Mutations in a minibinder directed at a GFA family protein

The target, a GFA family protein from Pseudomonadota, has the sequence: MSAGPVSATEQGAAPATATGRCLCGAVTFTAERPVRVSACHCAMCRRWSGGPYFVCEPENVTFAEGAPVGTYRSSDWAERGFCTRCGTALFYRLVETGAHYLNTFTIEDLGEPDFALQVFTDEKPGFYSFAEPTKCLTGPEIFAMFGAGEKDA

The starting binder, 64 residues forming three helices, has the sequence: GLREEIEILLRIMFLLMQKYKKEGREEYLKMALKFMRIIDERSKEDPELYREVRELMGFIVMKM

Folding the sequences together gives this model.
């Protein structure tokens, strides 16, 4: 049963703007609808989110005014956001650029985005794997992508 | 120290990537990749810092 009235968008493409919320609903936001999802298996993401961090990076992320977003400055360049009421992990954010890497599962009416990439698969525990074929990158492979256009100088 | 050095190098790398995106000149991309290589090598000296750098690189590659 849809949560709201039936509209023309239910018979066509999903709206370009998505809404999102934490578990308790005290944090709400809007963002460009994601079409792609990645998973991060690194130890920091797993400790923080309780599993691989399923992440999307939509543009135009706007939190409702007064939303109880807490932050943990996890490095000199980034912070992780969470709901101060319920603890929902919300994002990793680059302070320099403002880019958000959102917890995919805070997005309402997510639909079927493309699960396209797994990173740090060399840190993934052995007790799970995903059936979906994705591109997979280990830590060394990620750094190799940045060095592929430039040999040791 | 080392963390300040890495932060500065990252800021330079981000600036070069922004100029590459705006102007399309391959020299900016090549310079940014050089800084990334330096960041990788230098950050390995501190295991906790290196984990933080690796995490950042994982997120950056998602947008690539």
């Amino acid at each position: 049963m849809s949560a709201g009235p039936v509209s023309a968008t239910e018979q066509g493409a999903a709206p370009a703007t998505a809404t999102g919320r934490c578990l308790c609903g005290a944090v709400t936001f809007t963002a460009e609808r994601p079409v792609r999802v990645s998973a991060c298996h690194c130890a920091m993401c797993r400790r923080w989110s309780g599993g691989p961090y399923f992440v999307c990076e939509p543009e135009n992320v706007t939190f409702a005014e007064g939303a109880p977003v807490g932050t943990y400055r996890s490095s000199d360049w980034a912070e992780r956001g969470f709901c101060t009421r319920c603890g929902t992990a919300l994002f990793y954010r680059l302070v320099e650029t403002g880019a958000h890497y959102l917890n995919t599962f805070t997005i309402e009416d997510l639909g079927e985005p493309d699960f396209a990439l797994q990173v740090f698969t060399d840190e993934k525990p052995g007790f799970y794997s995903f059936a979906e074929p994705t591109k997979c990158l280990t830590g060394p492979e990620i750094f190799a992508m940045f060095g592929a256009g430039e040999k040791d100088a | 120290g080392l963390r300040e050095e890495i932060e500065i190098l990252l800021r330079i790398m981000f600036l070069l990537m922004q100029k590459y995106k705006k102007e399309g000149r391959e020299e900016y991309l090549k310079m940014a990749l050089k800084f990334m290589r330096i960041i990788d090598e230098r950050s390995k000296e501190d295991p906790e810092l290196y984990r933080e750098v690796r995490e950042l690189m994982g997120f950056i590659v998602m947008k690539m």

The site is rich in aromatic side chains. Target W77 meets binder helices 1 and 3, while target F143 and F146 meet helices 2 and 3. Binder helix 3 also lays F59 against a patch of target strands bearing Y53, V55, Y92 and Y101, and forms salt bridges through its R54, E55 and K63.

No binder here has been made or assayed; all structures and binding outcomes are computed. Each design adds mutations to the incumbent, the best binder so far.

Design 1 is R37L/G58V, and its predicted interface with the target is far worse than that of the incumbent. In helix 2, binder R37 gives up a salt bridge with target D152, and the leucine rests against target E150. In helix 3, binder G58 only grazes target V119, F120 and I142, whereas valine presses against them. Binder R54 also loses its bridge to target D122, and binder F59 its contact with target V55. The valine may wedge helix 3 away from the surface, although the two mutations cannot be judged separately. Neither is kept.

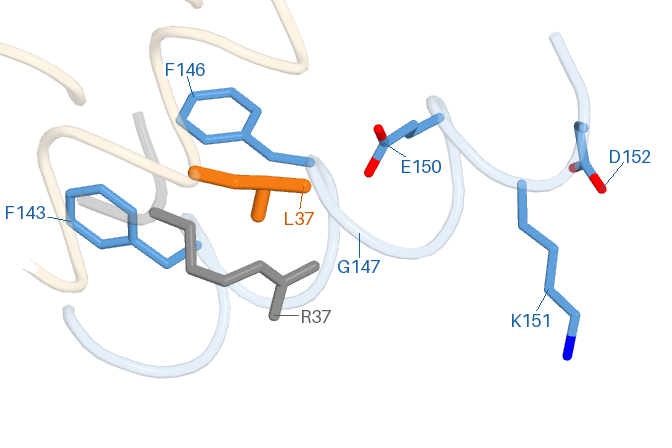
Binder R37L near target E150 and D152, with the old side chain gray, the new one orange and target residues blue. The close-ups each come from a single predicted structure, whose polar contacts are dashed; a bond that most other predictions lack is treated as absent in the text.

For design 2, L33I, predicted binding stays about the same. Leucine and isoleucine at this helix 2 position both lie against target F146, suggesting that the contact tolerates either branching pattern. The starting binder remains the incumbent.

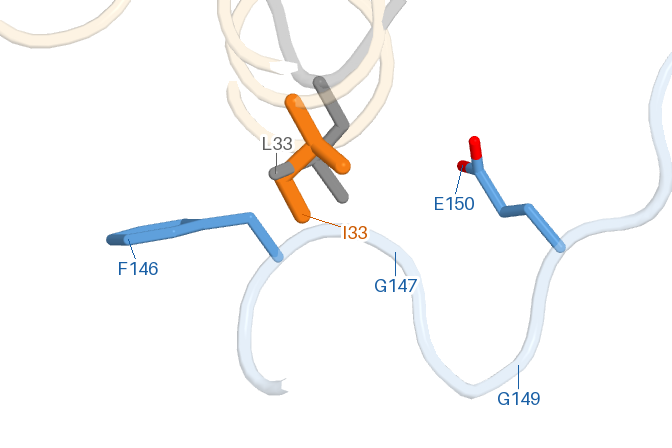
Binder L33I beside target F146 and G147.

In design 3, where K30R/L49H is made, predicted affinity slips. Binder K30 in helix 2 brushes target E150, and binder L49 in helix 3 leans on target W77; neither replacement keeps a consistent contact. A new backbone hydrogen bond between binder F59 and target Y101 does not make up the difference. Removing a nonpolar partner from the tryptophan is a plausible cost, though it is not isolated here. Both mutations are dropped.

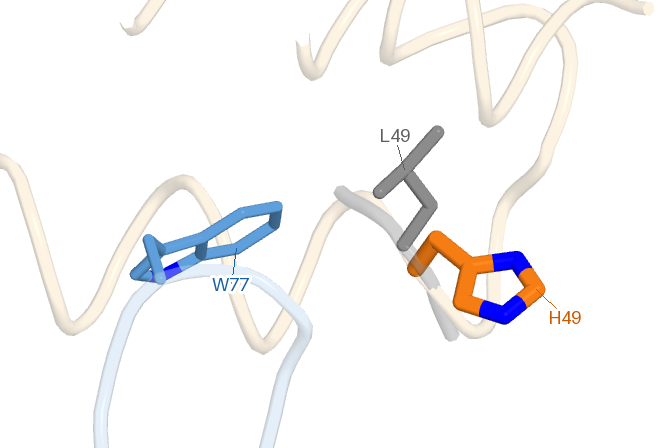
Binder L49H and target W77.

In design 4, L10I, the modelled grip on the target tightens. This helix 1 position touches target W77 both before and after, so the contacts alone do not explain the gain. Isoleucine branches closer to the backbone and may fit the indole ring more snugly. The L10I variant becomes the incumbent.

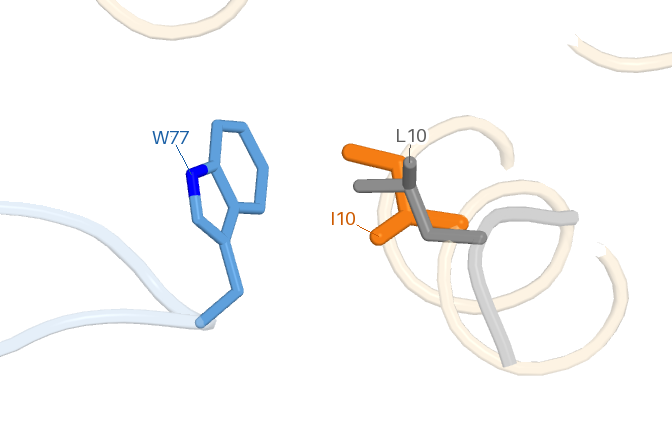
Binder L10I and target W77.

Design 5, E55M/L56F, has a predicted interface far worse than the incumbent's. Binder E55 in helix 3 pairs with target R80 and lies against target M44 and Y92. Methionine touches target C42, C45, R80 and Y92 but cannot form the salt bridge. Next door, phenylalanine keeps the leucine's contact with target W77 and adds target L94. Binder F14 gains target E96, while binder F59 exchanges target V55 for C40. The lost charge pair, crowding by the larger ring, or both may outweigh the added contacts. The incumbent stands.

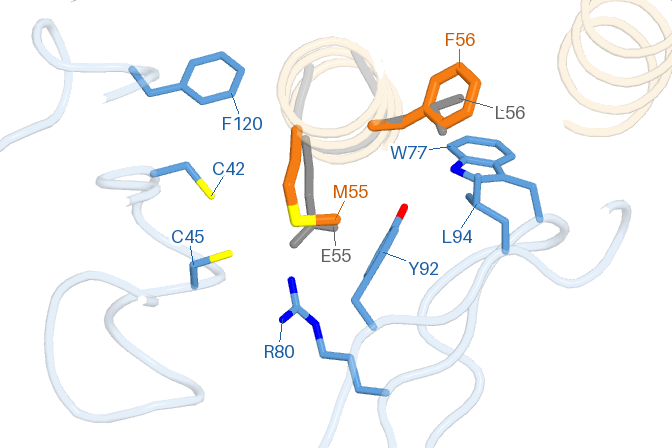
Binder E55M/L56F among target C42, C45, W77, R80, Y92 and L94.

For design 6, L49M/Y50L, computed binding deteriorates. Methionine at binder position 49 only skims target W77, and leucine at position 50 loses the tyrosine's faint contact with target F143. Binder F14 gains target E96, but binder R54 loses its salt bridge to target E123. As in design 3, a poorer result accompanies a weakened contact between position 49 and the tryptophan, again with a second mutation clouding the cause. Neither is retained.

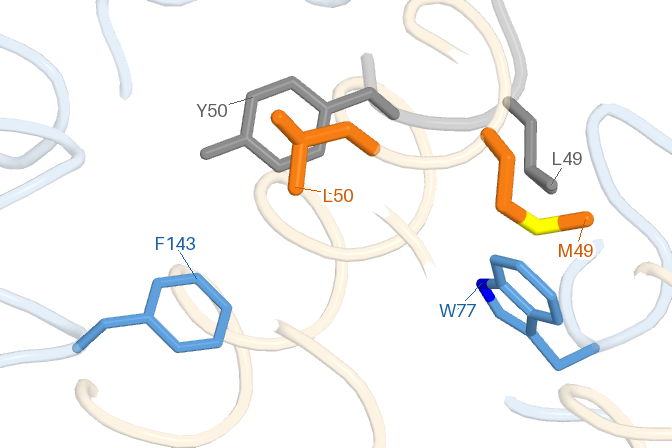
Binder L49M/Y50L with target W77 and F143.

With L56I, design 7, expected affinity falls. The isoleucine still meets target W77 and also reaches target L94, so no lost contact accounts for the result. A β-branched side chain may sit less comfortably in this part of helix 3, even though the same exchange helps at binder position 10. Leucine stays.

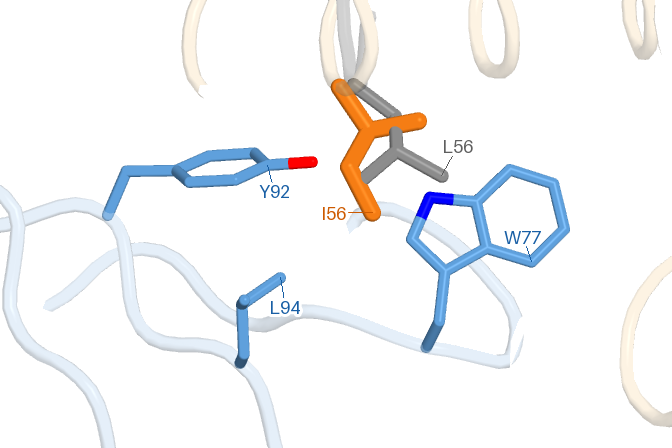
Binder L56I near target W77, Y92 and L94.

The predicted grip of design 8, D40L/M62E, neither tightens nor loosens appreciably. Leucine in helix 2 meets target F143, as the aspartate does. Near the end of helix 3, binder M62 lies over target S38 and V55 and makes a backbone hydrogen bond to target R36; glutamate instead hydrogen-bonds to target S38 and touches target L117. Binder K21 gains a salt bridge with target E59, and binder K63 trades its packing against target E57 and Y101 for a bridge to E57. Polar gains may offset lost packing. The pair is not carried forward.

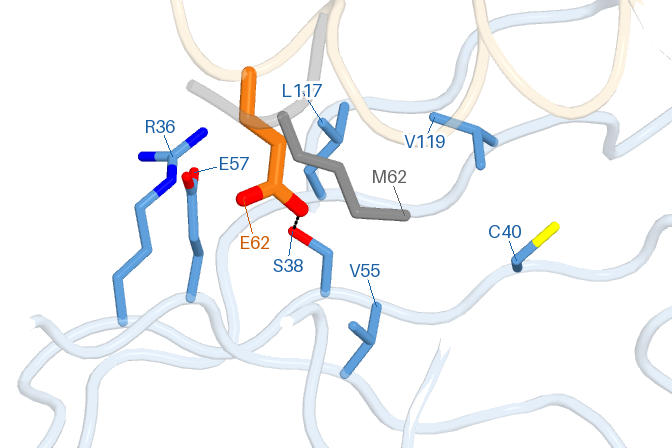
Binder M62E among target R36, S38, V55 and L117.

Design 9, M36Y/R54Y, gives a modelled interface much poorer than the incumbent's. Tyrosine at binder position 36, in helix 2, keeps target F146 and adds F143. Tyrosine at binder position 54 keeps target F120 and F143 and adds G139, but forfeits the arginine's salt bridge with target E123. Binder F59 also parts from target V55. Extra aromatic surface seems a poor substitute for a positive charge beside this acidic patch, although either mutation could be responsible. Both are discarded.

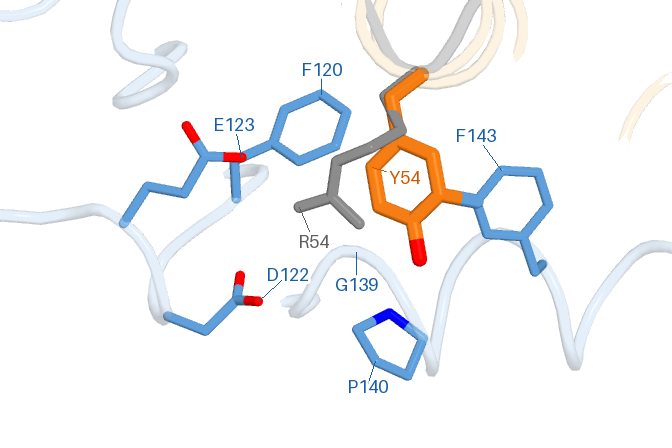
Binder R54Y near target F120, E123, G139 and F143.

For design 10, R51Q, binding is predicted to persist essentially unchanged. Both side chains at this helix 3 position rest against target M44, probably through their methylene groups, so the charge appears dispensable here. The incumbent keeps its arginine.

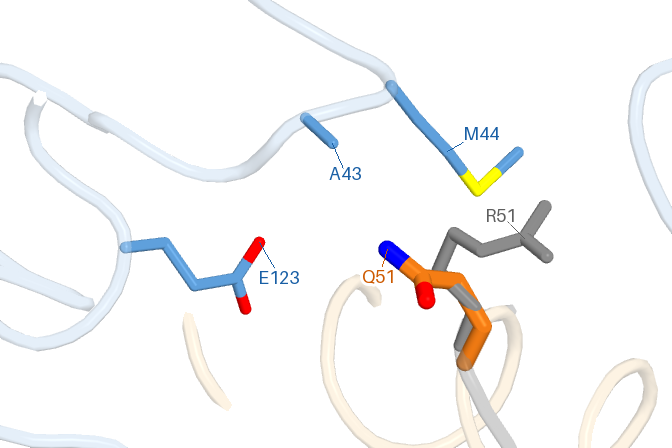
Binder R51Q beside target A43, M44 and E123.

In design 11, where R51V/F59Q is made, predicted affinity drops sharply. Valine preserves the contact with target M44. Binder F59, however, spans target C45, Y53, V55, Y92 and Y101, and glutamine retains only Y92 and Y101. New contacts from binder Y50 to target F143 and from binder M62 to target V119 do not compensate. Since position 51 tolerates glutamine, the likelier cause is replacing the ring at position 59 with a polar amide in a hydrophobic pocket, though valine may also strain the helix. Neither mutation is kept.

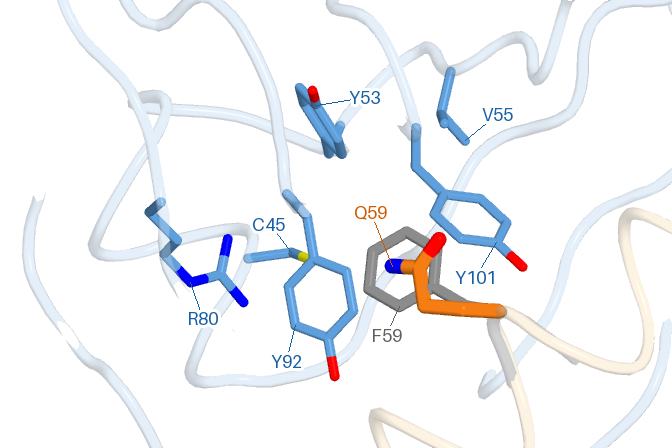
Binder F59Q among target C45, Y53, V55, Y92 and Y101.

In design 12, E7P/L15I, the computed grip tightens. Binder E7 in helix 1 holds a negative charge close to target D76. Proline removes that charge, still touches the aspartate and also reaches target W77. Binder position 15 has no lasting contact with the target as either residue. Relief of repulsion is thus a reasonable but unproven explanation, and proline, which usually disrupts helices, seems to be accommodated here. Both mutations join L10I in the incumbent.

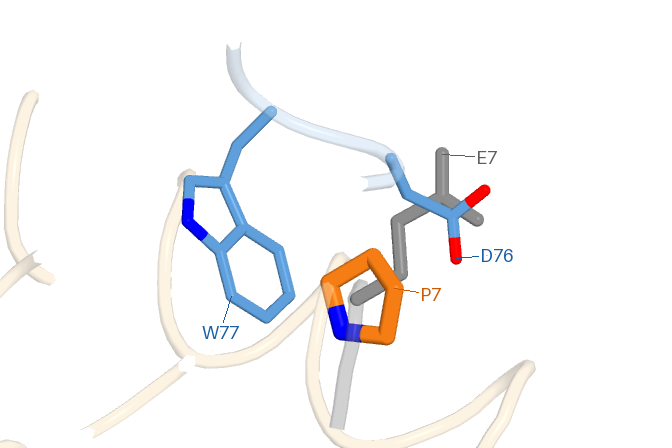
Binder E7P beside target D76 and W77.

Design 13, R11W/E55H, has a predicted interface worse than that of the incumbent. Tryptophan in helix 1 stays against target E96 but loses the arginine's salt bridge to it. Histidine keeps target M44 and Y92, while a hydrogen bond replaces the glutamate's bridge to target R80. Binder E52 and F59 gain target S74 and C40, respectively, and binder I6 and V61 lose target W77 and I142. Together with design 5, this suggests that the target's charged residues prefer oppositely charged partners. The pair is dropped.

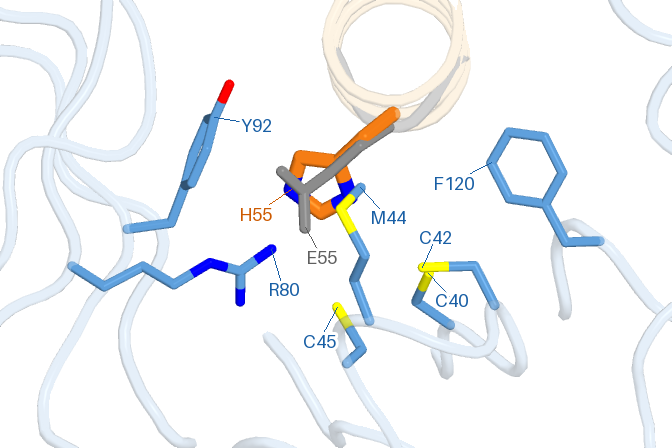
Binder E55H near target M44, R80 and Y92.

For design 14, D40Y/I60M, predicted binding improves. The partners are unchanged: target F143 for binder position 40 and target F146 for binder position 60, in helix 3. Tyrosine offers a ring in place of a carboxylate, and flexible methionine can mould itself to an aromatic face, so either may suit these phenylalanines better. Binder R37 and M64 gain target F143 and M145, respectively, while binder R54 and V61 lose target F143 and L137. Both mutations enter the incumbent, their separate contributions unknown.

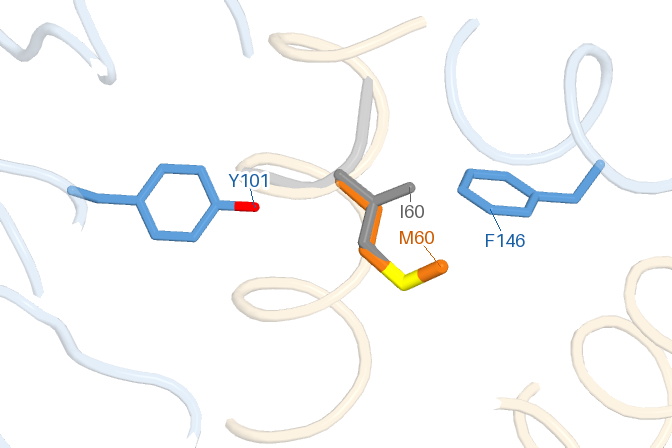
Binder I60M with target Y101 and F146.

In design 15, where M62E is made alone, modelled affinity slips. Glutamate keeps the backbone hydrogen bond to target R36 and the contact with target S38, but loses target V55. Binder K63 leaves target Y101, although binder M57 and V61 pick up target I142 and L137. Methionine probably suits the nonpolar valine better. The neutral result in design 8 could reflect the new polar contacts seen there, the accompanying D40L or the different background. Methionine is retained.

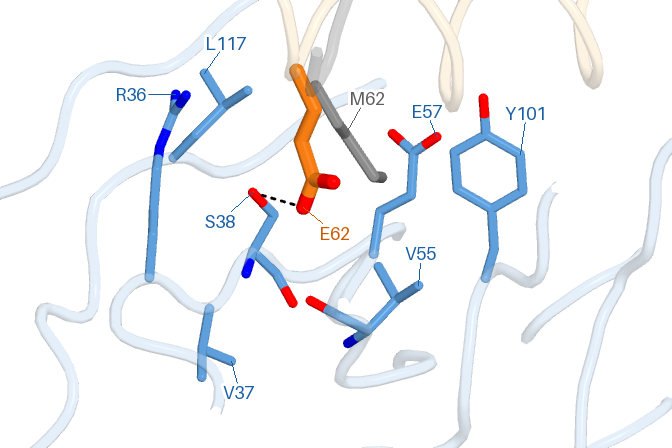
Binder M62E among target R36, S38, V55 and Y101.

The predicted grip of design 16, E41F/V61K, loosens greatly. Binder E41 in helix 2 lightly touches target F143, and phenylalanine finds no stable partner. Binder V61 nestles among target I142, M145 and F146, whereas the lysine lies by target Y92 and L94, with the whole binder docked in another way. The cost of burying a charge in the valine's hydrophobic niche may drive this shift, though E41F could contribute. The incumbent is unchanged.

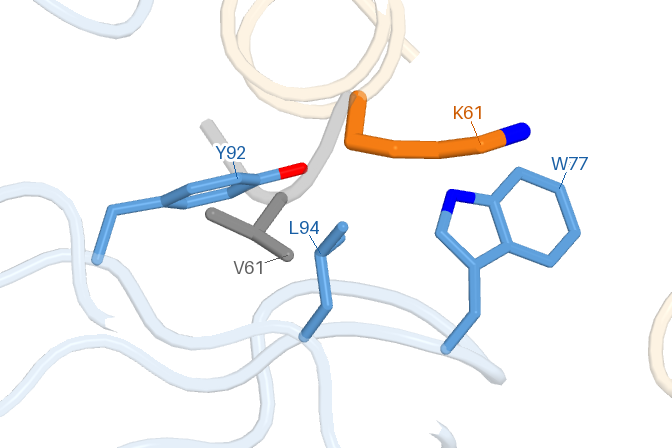
Binder V61K near target W77, Y92 and L94, with the old binder superimposed on the new pose.

Design 17, I10S/R37L, yields a computed interface worse than the incumbent's. The small, polar serine scarcely reaches target W77, which the isoleucine contacts well. Binder position 37 moves from target F143 to target F146, G147 and A148, and binder F14 and Q18 gain target W77 and T97, respectively. Thinner packing at position 10 is a plausible cause, given its sensitivity in design 4, but R37L also appears in the unfavorable design 1 and is never tested alone. Neither is adopted.

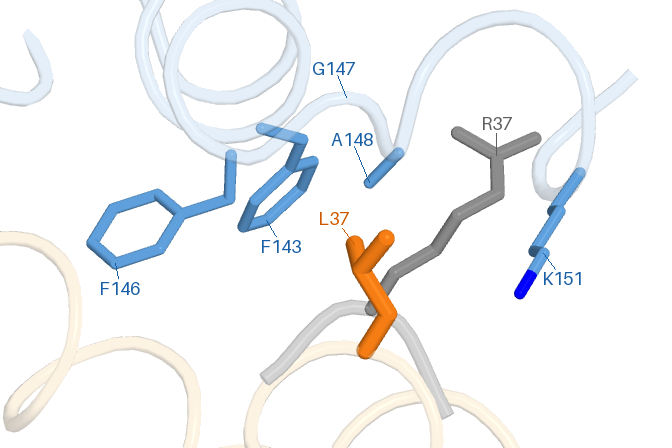
Binder R37L near target F143, F146, G147 and A148.

The best binder overall is design 14, which carries E7P/L10I/L15I/D40Y/I60M. It is predicted to bind far better than the starting binder, and its interface is modelled with confidence. Its sequence is: GLREEIPILIRIMFILMQKYKKEGREEYLKMALKFMRIIYERSKEDPELYREVRELMGFMVMKM

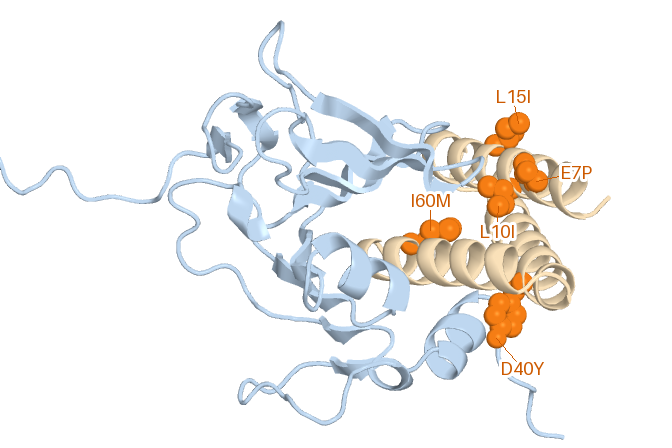
The final complex, with the target pale blue, the binder pale orange and side chains that differ from the start as orange spheres.

The predictions favor a binder that covers three hydrophobic areas with well-fitted side chains. Around target W77, they favor aliphatic residues at binder positions 6, 10, 49, 53 and 56, specifically isoleucine at 10 and leucine at 56. On the target's strands, they favor an aromatic ring at binder position 59 and methionine at 62. Against the target helix bearing F143 and F146, they favor the largely nonpolar surface of binder L33, M36, Y40, M57, M60 and V61. Around these areas, the preferred design pairs binder R11, R54, E55 and K63 with target E96, E123, R80 and E59, respectively, and leaves binder position 7 uncharged beside target D76.

Binder positions 33 and 51 tolerate the modest changes tried singly. The changes to avoid, inferred mostly from paired mutations, are breaking the salt bridges of binder R54 and E55, adding bulk at binder G58, and placing polar or charged side chains at binder positions 10, 49, 59 or 61. Reaching additional target residues does not by itself improve predicted binding; shape and charge appear to matter more.